# Refining a minibinder against B76

The starting design is a 66-residue minibinder that meets its target, B76 from Betaherpesvirinae, with two helices and the loop between them.

Target sequence: MASAPESQLLSYLPECRKRVGHREHKRIYRKISSVFSDRRELNRVLGGVLPDNVGLGEGYVFYEVNLRKRIPDCVLVFVEDDGTVNCYVVEFKTTMRSADSESIHANKTHRFQYLQGLRQLRDSLQIFCQFSSVSGTDWNIYPVIAFFKQRGSTVSFSRTFRPKVCKVCTPVVLDYVRSQQDESVKNLSRFAVYRGVRSPPRKRSRVPSRGTRTAPRRGRVASSAAGGGSGTRRKTSAQGRRRFGRARKGS

Starting binder: MTREEEREENIKAKFGAYAIYLWLESKSKDEDELPDESKVDENDPEYQRLLREKDEAAEELLRRRR

Here is the predicted structure of the unmutated complex.
């Protein structure tokens, strides 16, 4: 019983899907880059991952950034006027059928891709925090997993996790990330300056996507707080410590 | 390492991560926090069962592809 569903999951493994996944990722990158200077369109394409008010300042997007052990699909960096930095590390997954909040739990293929993406994000965040500097600027680093239907032009489902805050030297990290982009997509990187929000009397945007977090769990503060994370720490790694050279994402 | 050996190791790693993250999700108390592999309880029997189950699934796949 379990073997048949897991056999279907295997069609998403790198070997048989590498060319299709790579083509789909490049289509997604081109779409993001094409709308990058338009904050509202960018957020619509990303399914509402970004706040409606992304802020005044500078924006950068980079693709397929080789962090040695991991190559995140997309890194968005917004340098706010107050000097803080909001960085989004994004893993893209493509699916034959649109993913949603139910299917990442109920559809075994979507669940497999989702959990693989979570590990990829965790590794990428750890690498970013290695740039810590006591004299740096606060970077809020948001891990994001985002699903596109194959041939789709917007995110069908995304989830943003709690950011990790690191003090890093912004020019050093930007130069590093820029230099580590895969050559085949380096020309798709973009820079934008966001100068302001349009006059507020009229909203032109559609309903925000499901990229926003659900409300916190109710009632857990009172008694279930006993389950706080203090007692759940365990050290282990069950994954083989593979030392591949540059690992291209095989999605 | 050859490309084929690299591919097989990638498959095994994906199934291993699948087992780990299935277990972590089943124990998660904070849905907004990214799961952390360091929180795995290696002595938990369910964790060990998931590892064995996914290792067997990966080996079965590799046998069929050879």
């Amino acid at each position: 019983m379990a073997s048949a569903p897991e056999s279907q999951l295997l069609s998403y493994l790198p070997e048989c899907r590498k060319r299709v996944g790579h083509r789909e990722h490049k289509r997604i990158y081109r779409k993001i880059s094409s709308v990058f200077s338009d904050r509202r369109e960018l957020n619509r394409v990303l399914g509402g991952v970004l706040p409606d008010n992304v802020g005044l300042g500078e924006g950068y997007v980079f693709y397929e950034v080789n962090l040695r052990k991991r190559i995140p699909d997309c890194v968005l960096v917004f340098v706010e006027d107050d000097g803080t930095v909001n960085c989004y590390v994004v893993e893209f997954k493509t699916t034959m059928r649109s993913a949603d909040s139910e299917s990442i739990h109920a559809n075994k293929t979507h669940r497999f891709q989702y959990l693989q993406g979570l590990r990829q994000l965790r590794d990428s965040l750890q690498i970013f925090c290695q740039f810590s500097s006591v004299s740096g600027t606060d970077w809020n680093i948001y891990p994001v997993i985002a699903f596109f239907k194959q041939r789709g032009s917007t995110v069908s489902f995304s989830r943003t996790f709690r950011p990790k805050v690191c003090k890093v030297c912004t020019p050093v990290v930007l130069d590093y990330v820029r230099s580590q982009q895969d050559e085949s997509v380096k020309n798709l990187s973009r820079f934008a300056v966001y100068r302001g929000v349009r006059s507020p009397p009229r909203k032109r945007s559609r309903v925000p996507s499901r990229g926003t977090r659900t409300a916190p769990r109710r009632g857990r503060v009172a008694s279930s707080a006993a389950g706080g994370g203090s007692g759940t720490r365990r050290k282990t790694s069950a994954q083989g410590r593979r030392r591949f050279g540059r690992a291209r994402k095989g999605s | 390492m050859t490309r084929e050996e690299e591919r097989e190791e990638n498959i095994k790693a994906k199934f291993g991560a699948y087992a780990i993250y299935l277990w972590l999700e089943s124990k998660s108390k904070d849905e907004d926090e990214l799961p952390d592999e360091s929180k795995v309880d290696e002595n938990d029997p369910e964790y060990q069962r998931l590892l064995r189950e996914k290792d067997e699934a990966a080996e079965e796949l590799l046998r069929r592809r050879r």

On the binder's first helix, Tyr18, Tyr21 and Leu22 gather around target Leu115. The loop sets Leu34 into a largely hydrophobic patch and pairs acidic side chains with target arginines, while the second helix rests near the target's N terminus. All structures are predicted, and every effect on binding is judged from a model's assessment of the interface, without measurement.

## Step 1: D41T

D41T is computed to be strongly unfavorable. Asp41, in the binder's loop, has no lasting target contact, yet the threonine variant cannot be placed reliably. The contacts do not explain this; aspartate may help shape the loop.

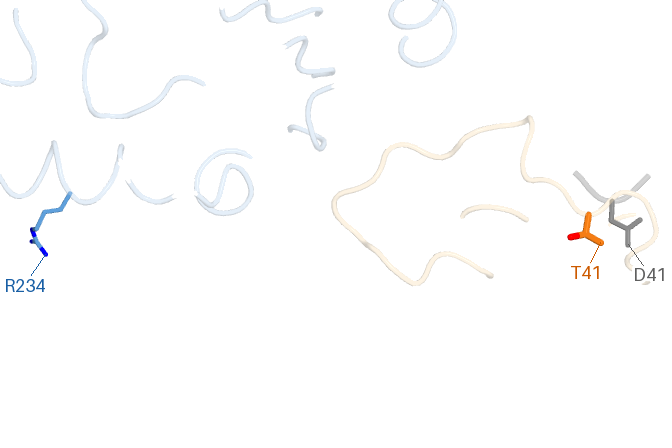
D41T with target Arg234, showing the old side chain in gray, the new in orange and the target in blue. Dashes in these pictures mark polar contacts in a single prediction; the text follows the consensus of the predictions, so the two can differ.

## Step 2: K12R and R65L

Together, K12R and R65L leave computed binding about level. Binder position 12, in the first helix, has no regular partner before or after. On the second helix, Leu65 gives up the arginine's packing against target Glu15, and the binder shifts. Neither change is kept.

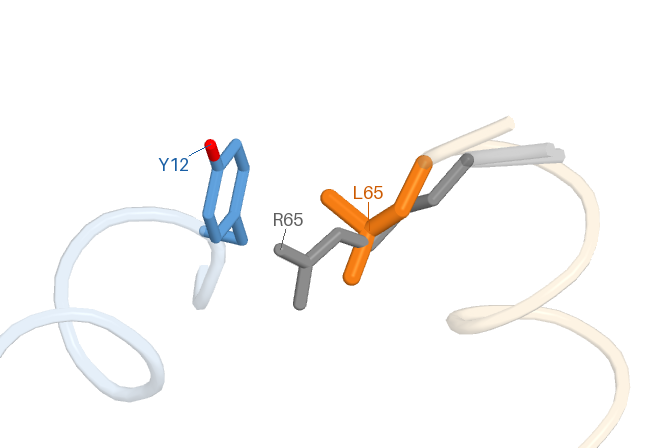
R65L with target Tyr12, the old binder overlaid on the new pose.

## Step 3: L34I and E37N

With L34I and E37N, computed binding goes down sharply. In the reference loop, Leu34 nestles among target Leu118, Leu121, Arg122, Pro143 and Phe161, while binder Glu37 forms a salt bridge with target Arg119. The variant has no dependable placement. Isoleucine's branching near the backbone, the lost charge, or both could be responsible.

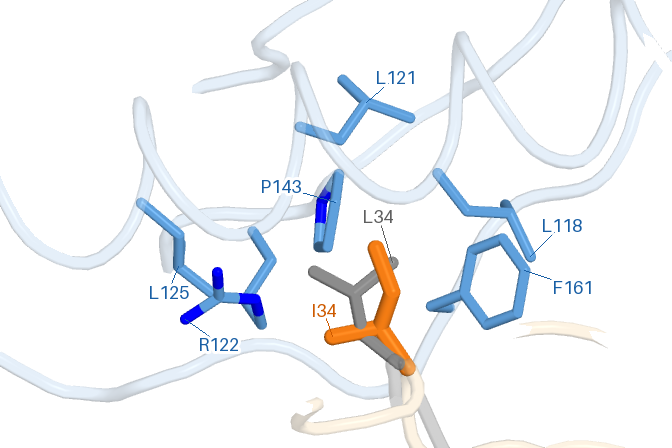
L34I with target Leu118, Leu121, Arg122, Leu125, Pro143 and Phe161.

## Step 4: A17G

A17G scores below the reference. Ala17, in the binder's first helix, rests against target Arg119, whereas glycine only grazes that residue and Gln116. The binder shifts, and its Arg7 leaves target Glu15. Losing the methyl group may cost both packing and helix stability in this sequence.

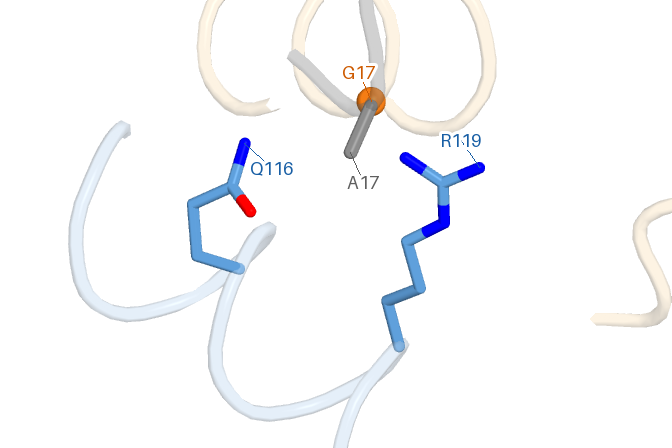
A17G with target Gln116 and Arg119.

## Step 5: K12R and A17G

Combining K12R with A17G is computed to be favorable, and this design becomes the reference. Binder Gly17 again only brushes target Arg119, and binder Arg12 has no lasting partner. As the pose shifts, binder Glu37 moves its packing from target Arg122 to Arg119.

Only K12R separates this design from that of step 4, so arginine appears to help alongside Gly17, although it brings no evident gain alongside Leu65. Direct contacts do not explain this dependence on context.

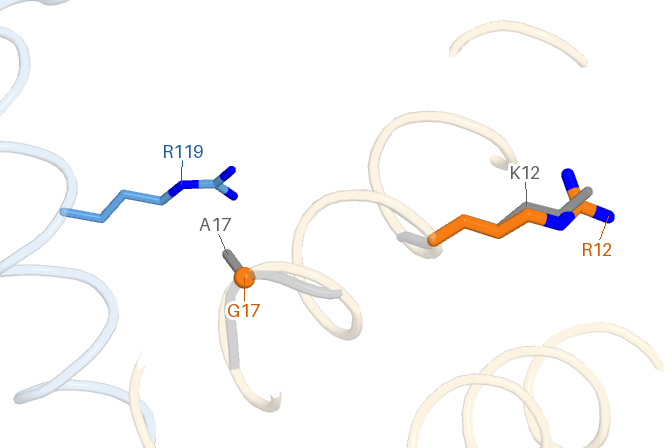
A17G and K12R with target Arg119, the old binder overlaid on the new pose.

## Step 6: E25L and R65N

Computed binding goes down with E25L and R65N. Glu25, on the binder's first helix, hydrogen-bonds to target His105 and forms a salt bridge with target Arg111. Leucine trades these for packing against target Leu115, and the pose moves. Binder position 65 has no stable contact in either design, so the lost polar pairings are the likelier cause, though the changes are not separated.

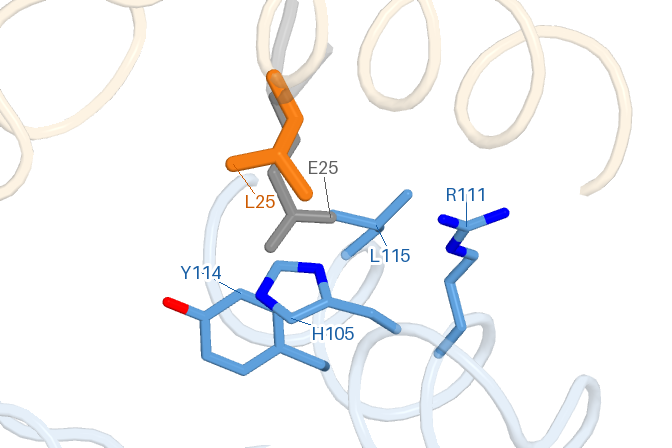
E25L with target His105, Arg111, Tyr114 and Leu115.

## Step 7: G17L

G17L scores far below the reference. Binder Gly17 lies just within reach of target Arg119, and with leucine no convincing complex emerges. Since alanine and glycine both permit docking, the space probably accommodates only a small residue.

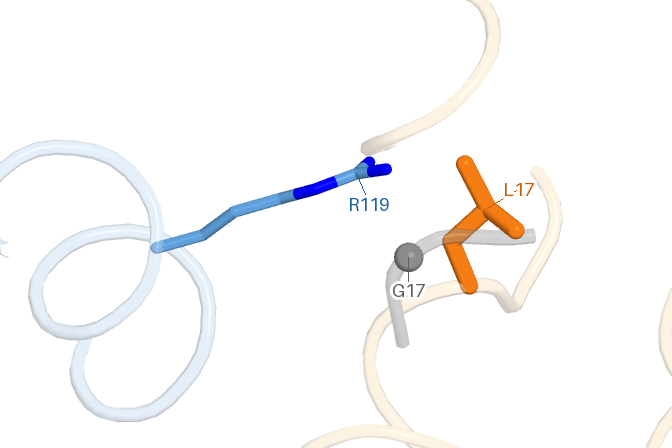
G17L with target Arg119, the variant overlaid on the earlier pose.

## Step 8: E25K

E25K is computed to be highly unfavorable. It puts a positive charge where the binder's glutamate pairs with target Arg111 and His105, and the placement becomes uncertain. Read with step 6, this suggests that the site prefers an acid and repels a base.

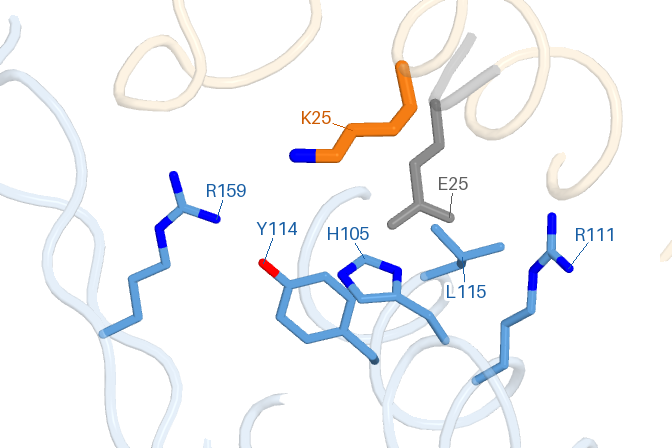
E25K with target His105, Arg111, Tyr114, Leu115 and Arg159.

## Step 9: G16K

With G16K, computed binding goes up, and the change joins K12R and A17G in the reference. Neither residue at this first-helix position holds a target contact. Elsewhere, binder Glu31 regains a backbone hydrogen bond to target Arg159, while binder Glu37 loses its packing against target Arg119. Lysine favors helices more than glycine does, so it may act indirectly, steadying a stretch that otherwise has two consecutive glycines.

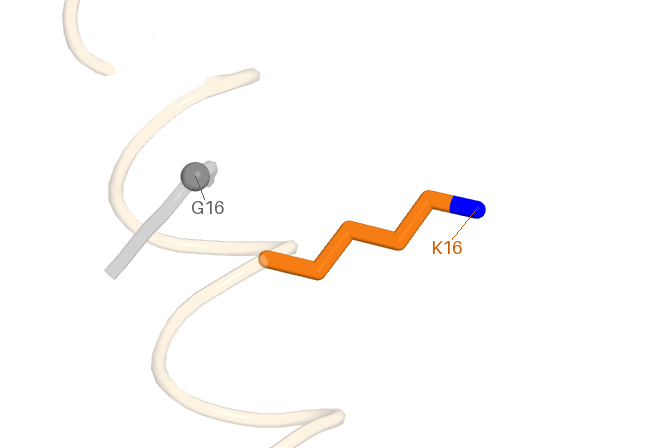
G16K, with no target residue near enough to draw.

## Step 10: I20E and D30Q

The pair I20E and D30Q scores far below the reference and cannot be docked with confidence. Ile20, on the binder's first helix, skims target Arg119, and loop residue Asp30 forms a salt bridge with target Arg162. Glutamine cannot keep that charge pairing, and glutamate removes hydrophobic surface from the helix; either may matter.

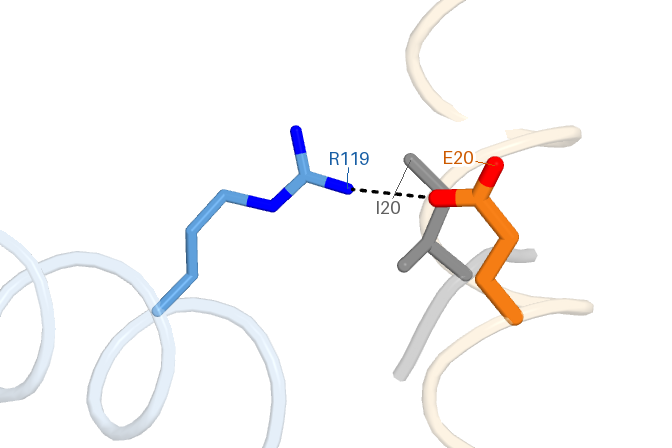
I20E with target Arg119.

## Step 11: Y21E and E31D

Y21E with E31D sends computed binding steeply down. Binder Tyr21 lies against target Leu115, Leu118 and Arg119. Glutamate gains salt bridges to target Arg119 and Arg122 but loses Leu118, as does binder Pro35 in the shifted pose. In the loop, Asp31 preserves the backbone hydrogen bond to target Arg159. The missing ring is therefore the likelier cause, suggesting that added salt bridges need not make up for lost hydrophobic packing.

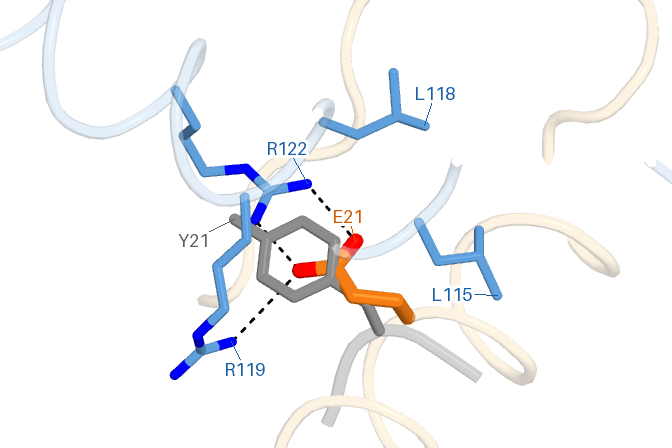
Y21E with target Leu115, Leu118, Arg119 and Arg122.

## Step 12: R7E and D32P

R7E and D32P together are computed to be very unfavorable, leaving no reliable pose. Arg7, on the binder's first helix, leans on target Glu15, which could repel a glutamate. Loop residue Asp32 shares a backbone-to-backbone hydrogen bond with target Arg162, which proline, rigid and lacking an amide hydrogen, could disrupt. The two effects cannot be told apart.

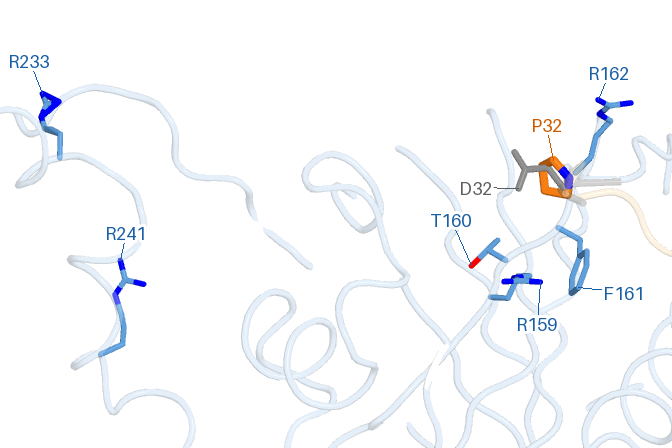
D32P with target Arg159, Thr160, Phe161, Arg162, Arg233 and Arg241.

## Step 13: L34F

L34F scores about level with the reference and is not adopted. Phenylalanine keeps all of leucine's partners and also reaches target Leu125. Nearby, binder Glu37 gains a salt bridge to target Arg122, while binder Glu33 loses its own to target Arg162. The patch seems to accept a larger hydrophobic group, with gains and losses roughly cancelling.

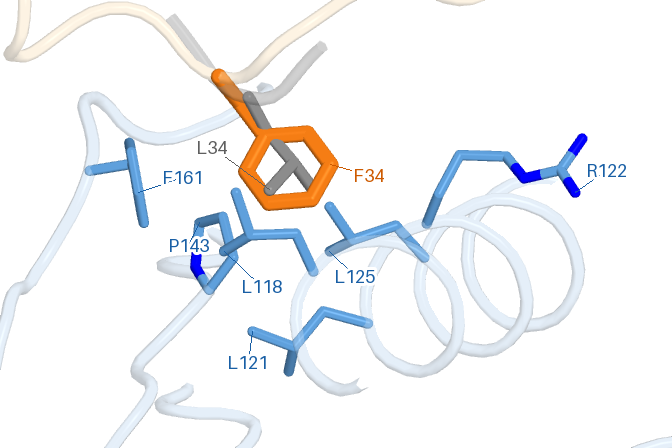
L34F with target Leu118, Leu121, Arg122, Leu125, Pro143 and Phe161.

## Step 14: L62V

Computed binding is essentially unchanged by L62V, and the reference stands. Neither side chain at this second-helix position engages the target consistently, which fits the neutral result.

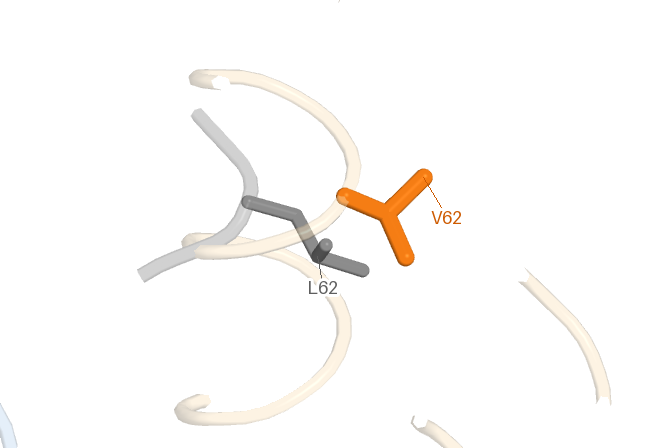
L62V, with no target residue near enough to draw.

## Step 15: E37L

With E37L, computed binding goes down markedly. Binder Glu37 forms a salt bridge with target Arg119 but also sits near the like charge of target Asp123. Leucine removes both interactions and settles against target Arg122, which binder Asp36 ceases to pack against. The acid's attraction apparently outweighs its repulsion, in keeping with step 3.

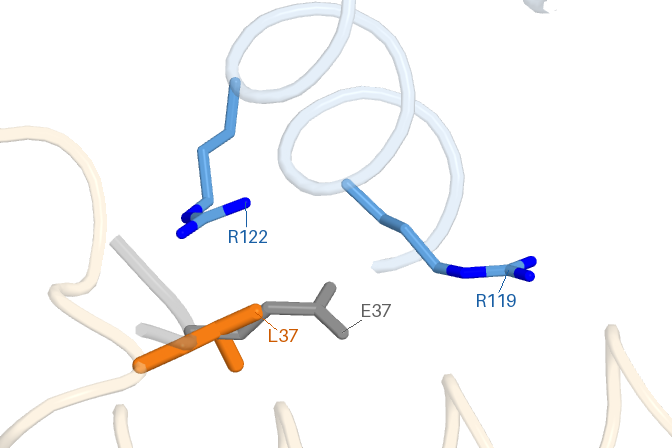
E37L with target Arg119 and Arg122.

## What B76 wants from a binder

The best design is that of step 9, which carries K12R, G16K and A17G. It scores far above the start and has a confidently predicted interface.

Final binder: MTREEEREENIRAKFKGYAIYLWLESKSKDEDELPDESKVDENDPEYQRLLREKDEAAEELLRRRR

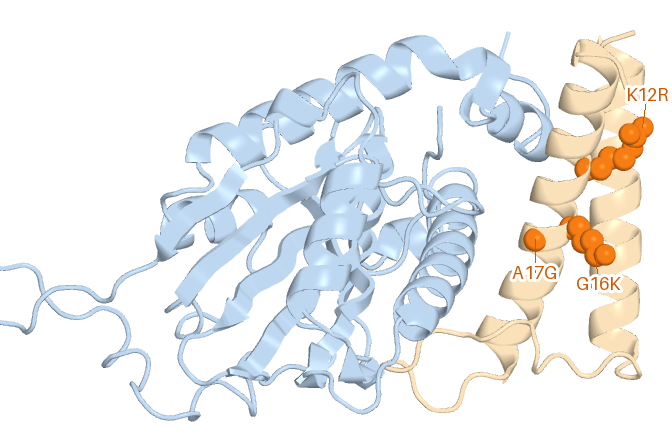
The final complex, with the target pale blue, the binder pale orange and side chains that differ from the start as orange spheres.

The predictions favor a hydrophobic center bordered by acids. Binder Tyr18, Tyr21 and Leu22 cover target Leu115, while leucine or phenylalanine at binder position 34 fills the patch around target Leu121 and Phe161. Binder Glu25 and Glu37 pair with target Arg111 and Arg119, respectively, and single changes support both. Acids at binder positions 30, 33 and 36 meet target Arg162 or Arg122, though none is tested alone.

On the first helix, the predictions favor a small residue at position 17, with glycine preferred only in the company of Arg12, and lysine over glycine at position 16. They argue against bulk at 17, loss of the acid at 25 or 37, and threonine in place of Asp41, despite its lack of a steady contact. Paired changes also caution, less directly, against removing the ring at 21 or placing proline at 32.